Side-chain swaps in a minibinder against a tRNA adenosine deaminase-associated protein

The starting design is a 73-residue minibinder that lays two helices against a tRNA adenosine deaminase-associated protein from Actinomycetes, or possibly one domain of it. All structures and outcomes here are computed predictions, untested by experiment.

Target sequence: MAYFTAVLSPEGSGDDRDWRSVDIDLEAGSPDELGDALRGAVDDDDVPVLAVLEREDEWFALVRTDGGVDVRVFVSDAVAAADSAYAPLFAELPPAAAVVGEDGAEGGAGASEPDEDEVPATRPEPPVVEDVWAGDPELLTDLGCPAEVLVRLAGSGADPSAATVEIGEVLGFADVLESLR

Starting binder: SDEEFENFLYKSKNSFFIVLRMAKARGDREYLILLLIKFFKYEAKRMEKFSEEQREEVIRELAEIFLEYLRNQ

In silico complex, binder last:
């Protein structure tokens, strides 16, 4: 079992926020205990707490609470993560939206043909959705990490630690995250 | 070992149940197919260390779970 976990909380204001690690034991053995631990770490109801979870080369997840009202979760590969100690945390997350991978402008060619001959339907549809991420991709948008970044990192097959470092560079916690490795 | 395989089988069945709950929540047949393809791709890799007979037992057990899932749709 090779998990990396880090719990981070921002200090300060605006774009110059400083992140610090929060000493919470994420080895509590159940997802309910993880949620309780994160909610218990927030002494200031207006300060988010962000957990970063990584399983080697398989997946990463982000878990956030803002003072006990919500626990927001994003996992890069919910299928791989279903085989984990945190699996119940992921089991009821909203699935990834269907994405047409070639979202071209509708007014492009306009070259449609009225001729239709049925090609077997199972073949002609390109696999436009390869993503098995789940949860809330906008969970860090208010902090400056657009949902598109999370979805891209999840869909790219990038190494989980590289993905979380890239998120950390966007939000300013990359150095703190690496110091915890 | 026999204990290692039994632990794997137990976890594999539990994770499959979770994957099927995800598929049910969306209610999209194509999503179900995607999740099944990914799940079995990962399980095939995870069970490489077990015998062919053990791997067949895993598949049989998962197939029974899937048949029950279909019956309860």
């Amino acid at each position: 079992m090779a998990y990396f976990t880090a719990v981070l909380s921002p200090e300060g204001s605006g774009d110059d926020r400083d992140w610090r690690s929060v000493d919470i034991d994420l080895e509590a053995g159940s997802p309910d205990e993880l949620g309780d631990a994160l909610r218990g770490a927030v002494d200031d109801d207006d300060v988010p707490v962000l957990a970063v979870l990584e399983r080697e080369d398989e997946w990463f997840a982000l878990v956030r609470t803002d003072g006990g009202v919500d626990v927001r979760v994003f996992v890069s590969d919910a299928v791989a993560a279903a085989d984990s100690a945190y699996a119940p945390l992921f089991a009821e997350l909203p699935p990834a939206a269907a994405v047409v991978g070639e979202d071209g402008a509708e007014g492009g060619a306009g070259a449609s043909e009225p001729d239709e001959d049925e090609v077997p339907a199972t073949r002609p549809e390109p696999p436009v959705v390869e993503d098995v991420w789940a949860g809330d991709p906008e969970l860090l948008t208010d902090l400056g990490c657009p949902a598109e970044v999370l979805v891209r990192l999840a869909g790219s097959g990038a190494d989980p630690s590289a993905a979380t470092v890239e998120i950390g560079e966007v939000l300013g916690f990359a150095d703190v995250l690496e110091s915890l490795r | 070992s026999d204990e290692e395989f039994e632990n794997f089988l137990y976890k594999s069945k539990n994770s499959f149940f979770i994957v099927l709950r995800m598929a049910k929540a969306r209610g999209d047949r194509e999503y179900l197919i995607l999740l099944l393809i990914k799940f079995f791709k990962y399980e095939a890799k995870r069970m490489e260390k077990f015998s062919e007979e053990q791997r067949e037992e895993v598949i049989r057990e998962l197939a029974e779970i899937f048949l029950e899932y279909l019956r309860n749709q």

On binder helix 1, S15, I18, V19 and M22 cover a largely nonpolar patch that includes target A78, V79, A82 and A91. R21 pairs with target E92, and R26 hydrogen bonds to the backbone of target A96. On helix 2, Y31 meets target P95, L34 meets target V132, and L35, K38, F39 and Y42 gather around target V79. Y42 also hydrogen bonds to target D77, while R46 forms salt bridges with target E58 and D83.

Each trial modifies the reference, the best design so far, and is compared with it. Residues belong to the binder unless labeled as the target's.

1. R46Y ranks worse than the starting design. The swap removes the positive charge that pairs with target E58 and D83, and a neutral ring is probably a poor substitute beside two carboxylates. The variant cannot be placed reliably, so the tyrosine's contacts are unknown.

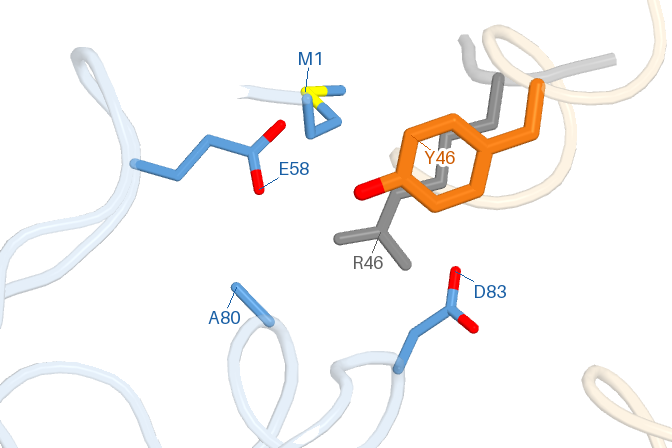
R46Y near target E58, A80 and D83, with the old side chain gray, the new one orange and target residues blue. Each close-up shows one of several predicted models, with close polar atoms joined by dashes; a bond that most other predictions lack is treated as absent in the text.

2. S15N+I18E+E30K+Y42T is disfavored by the calculation, and its position on the target is uncertain. Threonine is likely too short to replace Y42 against target D77, V79 and A80, and E18 puts a charge where isoleucine lay among target alanines. With S15 and the noncontacting E30 also changed, no single swap can be blamed.

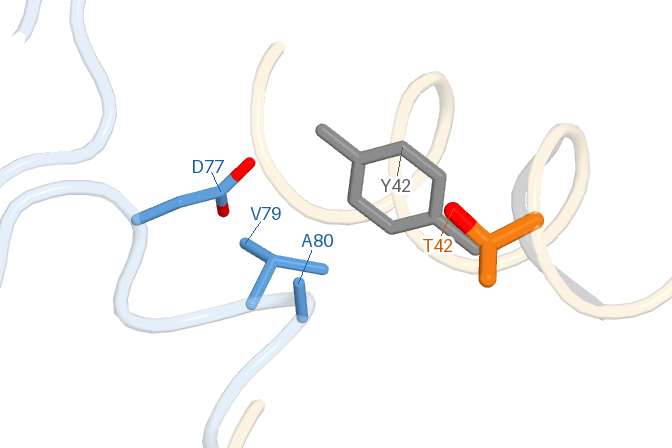
Y42T beside target D77, V79 and A80, with the variant overlaid on the earlier design's pose.

3. S15A is predicted to bind better and becomes the reference. Alanine rests against target A82 and D83 just as serine does, although I18 loses touch with target A87 and L35 with target V79. The gain may come from alanine's stronger helix preference, or from no longer burying a hydroxyl group.

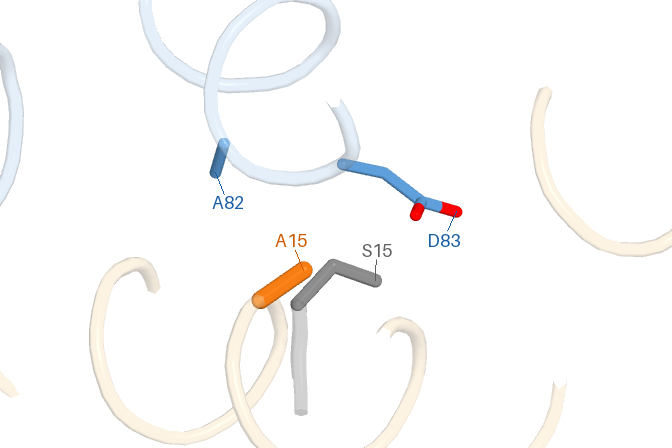
S15A next to target A82 and D83.

4. For I18T, the predicted effect is negative. Isoleucine spans target A82 and A91, whereas the smaller threonine reaches only the former. R26 also loses its hydrogen bond to target A96, and Y31 leaves target P95. A new salt bridge from K38 to target D77 apparently does not compensate.

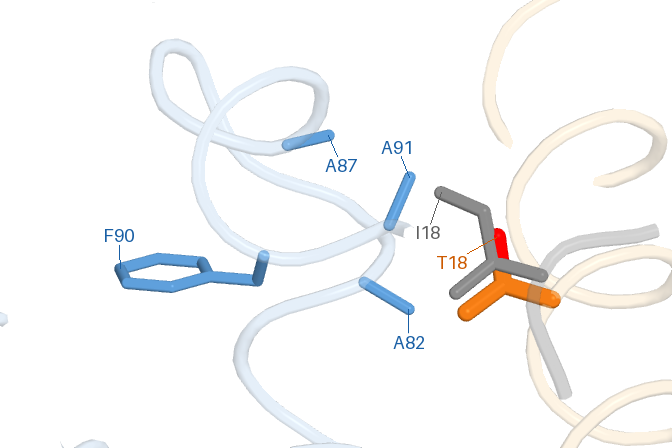
I18T among target A82, A87, F90 and A91.

5. A15T+I18M+D28S+E43K ranks far worse, with no dependable model of the complex. A branched threonine may crowd the place alanine occupies against target A82 and D83. That remains a guess, since the trial also reshapes position 18, alters a noncontacting loop residue and reverses a charge near target D83.

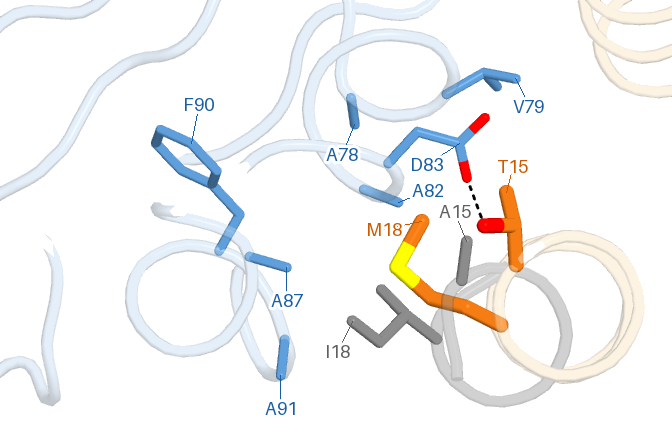
A15T+I18M with target V79, A82, D83 and A91.

6. Y42R is expected to reduce affinity. Arginine gains salt bridges to target E58 and D83 and still touches target A80, but gives up tyrosine's hydrogen bond to target D77 and its packing over target V79. It also approaches the positive target R55. The ring's fit seems to be worth more than the added ion pairs.

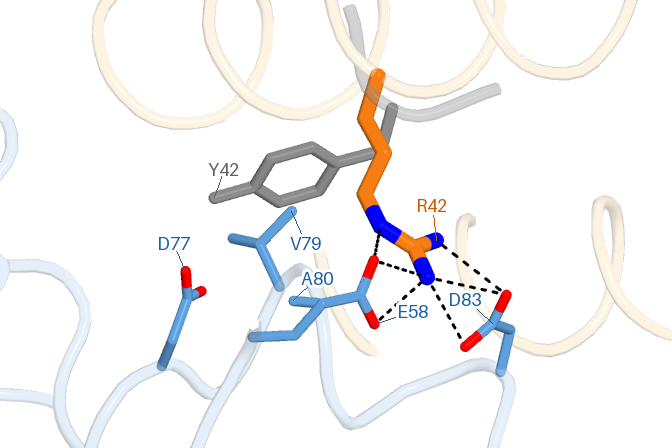
Y42R amid target E58, D77, V79, A80 and D83.

7. D2N+K11R+I18T+R46K ranks far better, and all four swaps join S15A in the reference. Where K11 only grazes target D83, R11 forms a salt bridge, and K46 maintains the bridge to the same aspartate from helix 2. M22 gains contact with target P95, position 2 stays off the interface, and T18 again reaches only target A82. The R11 bridge is a plausible source of the gain, but it is not tested in isolation. I18T, disfavored alone, may simply be tolerated in this company.

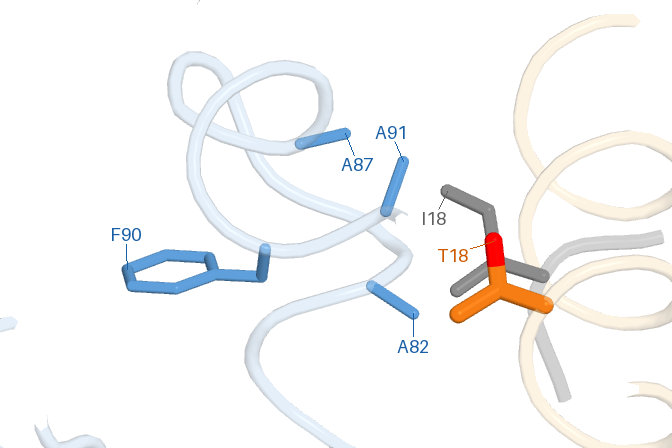
I18T shown with target A82, A87, F90 and A91.

8. E43V is strongly disfavored. The swap removes a negative charge near target D83, which should ease repulsion, but valine finds no lasting contact and the binder shifts. Y42 gains a hydrogen bond to target D83 and K46 a bridge to target E58, while R21 leaves target A91 and E92 and M22 leaves target P95. Glutamate may help hold the binder's geometry, and valine is a poorer helix former.

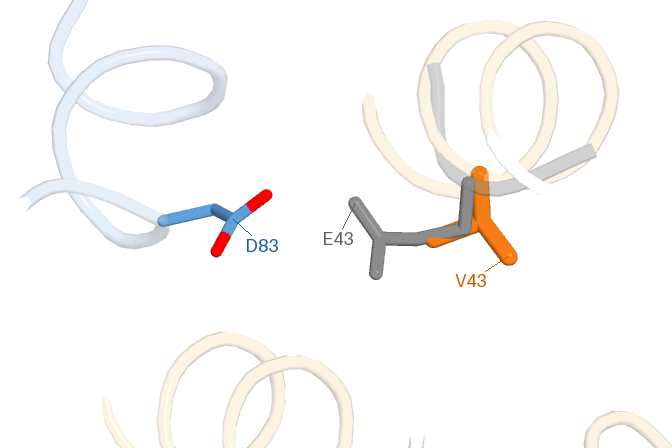
E43V near target D83.

9. R21K is predicted to bind worse. In the reference, R21 lies along target E92 and hydrogen bonds to the backbone of target A91. Lysine trades these contacts for a salt bridge to target E92, while M22 loses target P95 and K38 loses a bridge to target E130. Arginine's reach and hydrogen bonding appear to matter beyond its charge.

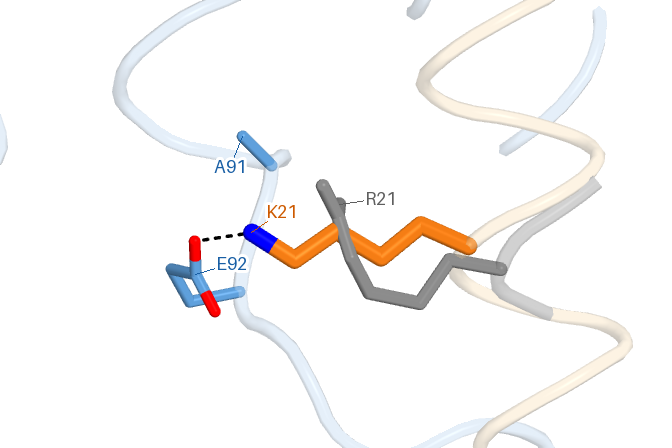
R21K beside target A91 and E92.

10. Y42R, now made in the newer reference, ranks far worse. Arginine again bridges to target E58 and D83 at the expense of contacts with target D77 and V79. K38 switches its bridge from target E130 to target D77, and both R21 and M22 lose packing. Losses in two backgrounds suggest that this site suits tyrosine better than arginine.

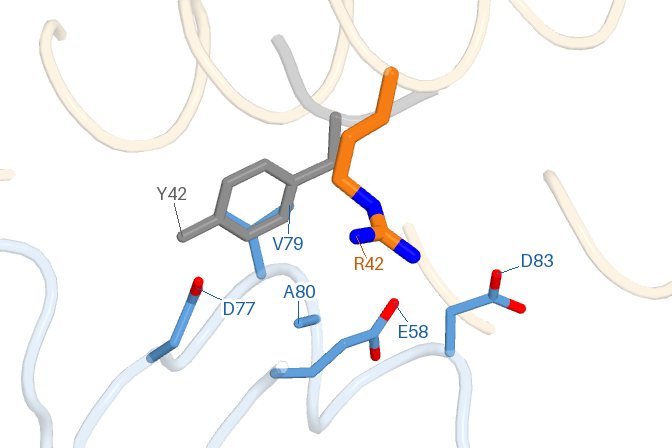
Y42R with target E58, D77, V79, A80 and D83.

11. A15G+V19L+R21K+Y42M has a large negative predicted effect and yields no trustworthy pose. R21K is already disfavored alone. In addition, glycine tends to loosen a helix, leucine changes the shape presented to target V79, and methionine lacks the hydroxyl for bonding to target D77. Any of these could contribute.

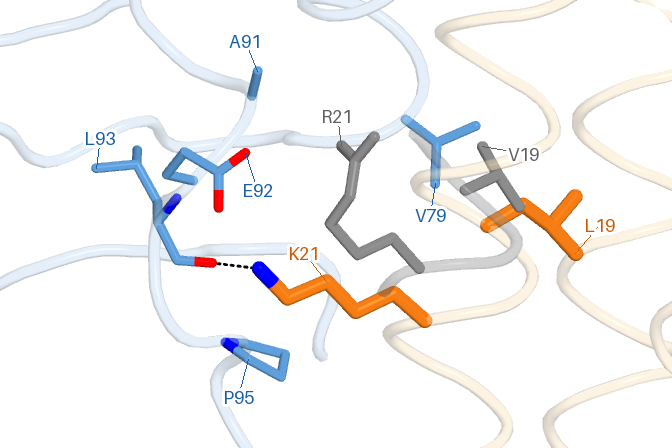
V19L+R21K near target V79, A91, E92 and P95.

12. M22I is expected to reduce affinity sharply. Methionine touches both target A78 and P95, but isoleucine keeps only the proline, which R26 now also contacts. Both side chains are nonpolar, so shape is the likely cause: the long, flexible methionine reaches a surface that the branched isomer of leucine misses.

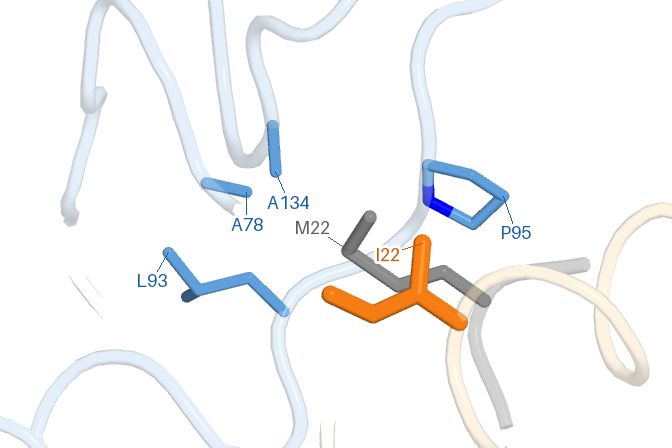
M22I among target A78, L93, P95 and A134.

13. The calculation strongly disfavors R11P. The salt bridge to target D83 disappears, leaving only glancing contact with target A82 and D83. Proline also lacks the backbone NH needed within a helix, so the penalty may reflect a disturbed helix 1 as well as the lost charge.

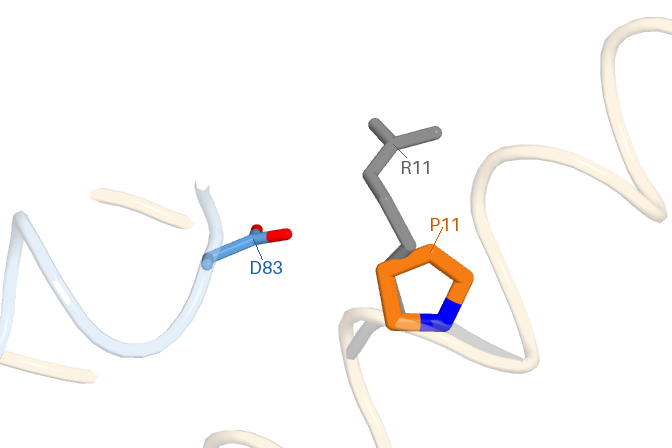
R11P beside target D83.

14. A25F+R26I+Y31R+L35V ranks far worse, and the binder settles differently. F25 stays on target P95, but I26 loses arginine's hold on the target loop at A96 to A98. R31 moves from target P95 to target D131 and W133, bonding to the latter's backbone, and V35 adds contact with target V79. These gains seem outweighed by the losses, which include L34's packing against target V132, though the swaps cannot be judged separately.

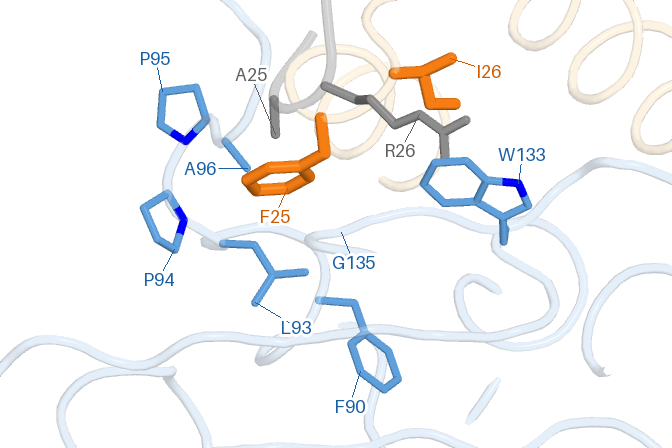
A25F+R26I near target P95, A96 and W133, with the old binder overlaid on the new pose.

15. R11K+A15S+Y42R+E43Q is predicted to bind far worse. K11 drops the bridge to target D83, S15 loses target A82, and Q43 makes no persistent contact. R42 once more exchanges target D77 and V79 for salt bridges, while R21 and M22 lose contacts. The result agrees with the earlier single swaps at positions 15 and 42 without revealing each one's share.

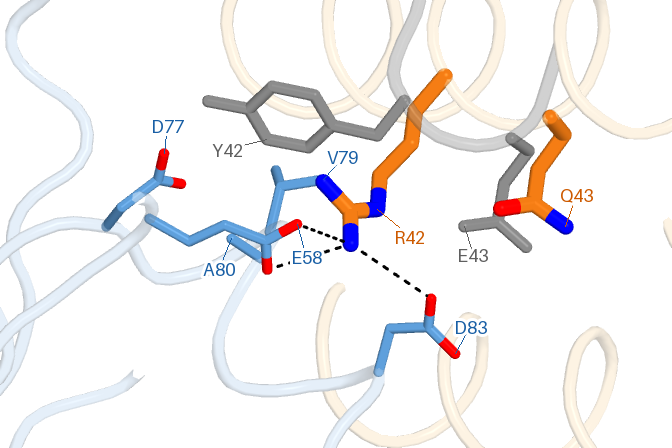
Y42R+E43Q near target E58, D77, V79 and D83.

The best design is the reference set in trial 7. It carries D2N+K11R+S15A+I18T+R46K, ranks far better than the start, and has a confidently predicted interface.

Final binder: SNEEFENFLYRSKNAFFTVLRMAKARGDREYLILLLIKFFKYEAKKMEKFSEEQREEVIRELAEIFLEYLRNQ

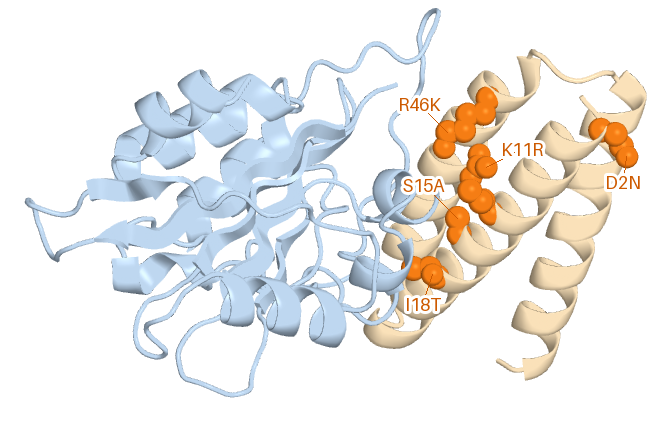
The final complex, with the target pale blue, the binder pale orange and side chains that differ from the start as orange spheres.

The predictions favor a binder that covers the target's small nonpolar residues closely and secures the edges with polar contacts. At the center, they favor a small alanine at 15 against target A82, a flexible methionine at 22 spanning target A78 and P95, and a tyrosine at 42 that covers target V79 while bonding to target D77. V19 and F39 add packing on target V79, A25 and Y31 on target P95, and L34 and L35 on target V132, although none is tested alone.

At the edges, the favored design pairs R11 and K46 with target D83 and K38 with target E130, and uses arginines at 21 and 26 to bond to the target backbone. The predictions argue against proline at 11, lysine at 21, isoleucine at 22, arginine at 42, valine at 43 and tyrosine at 46. On this surface, they do not reward adding a salt bridge or removing a repulsion when existing packing and hydrogen bonds are lost in exchange.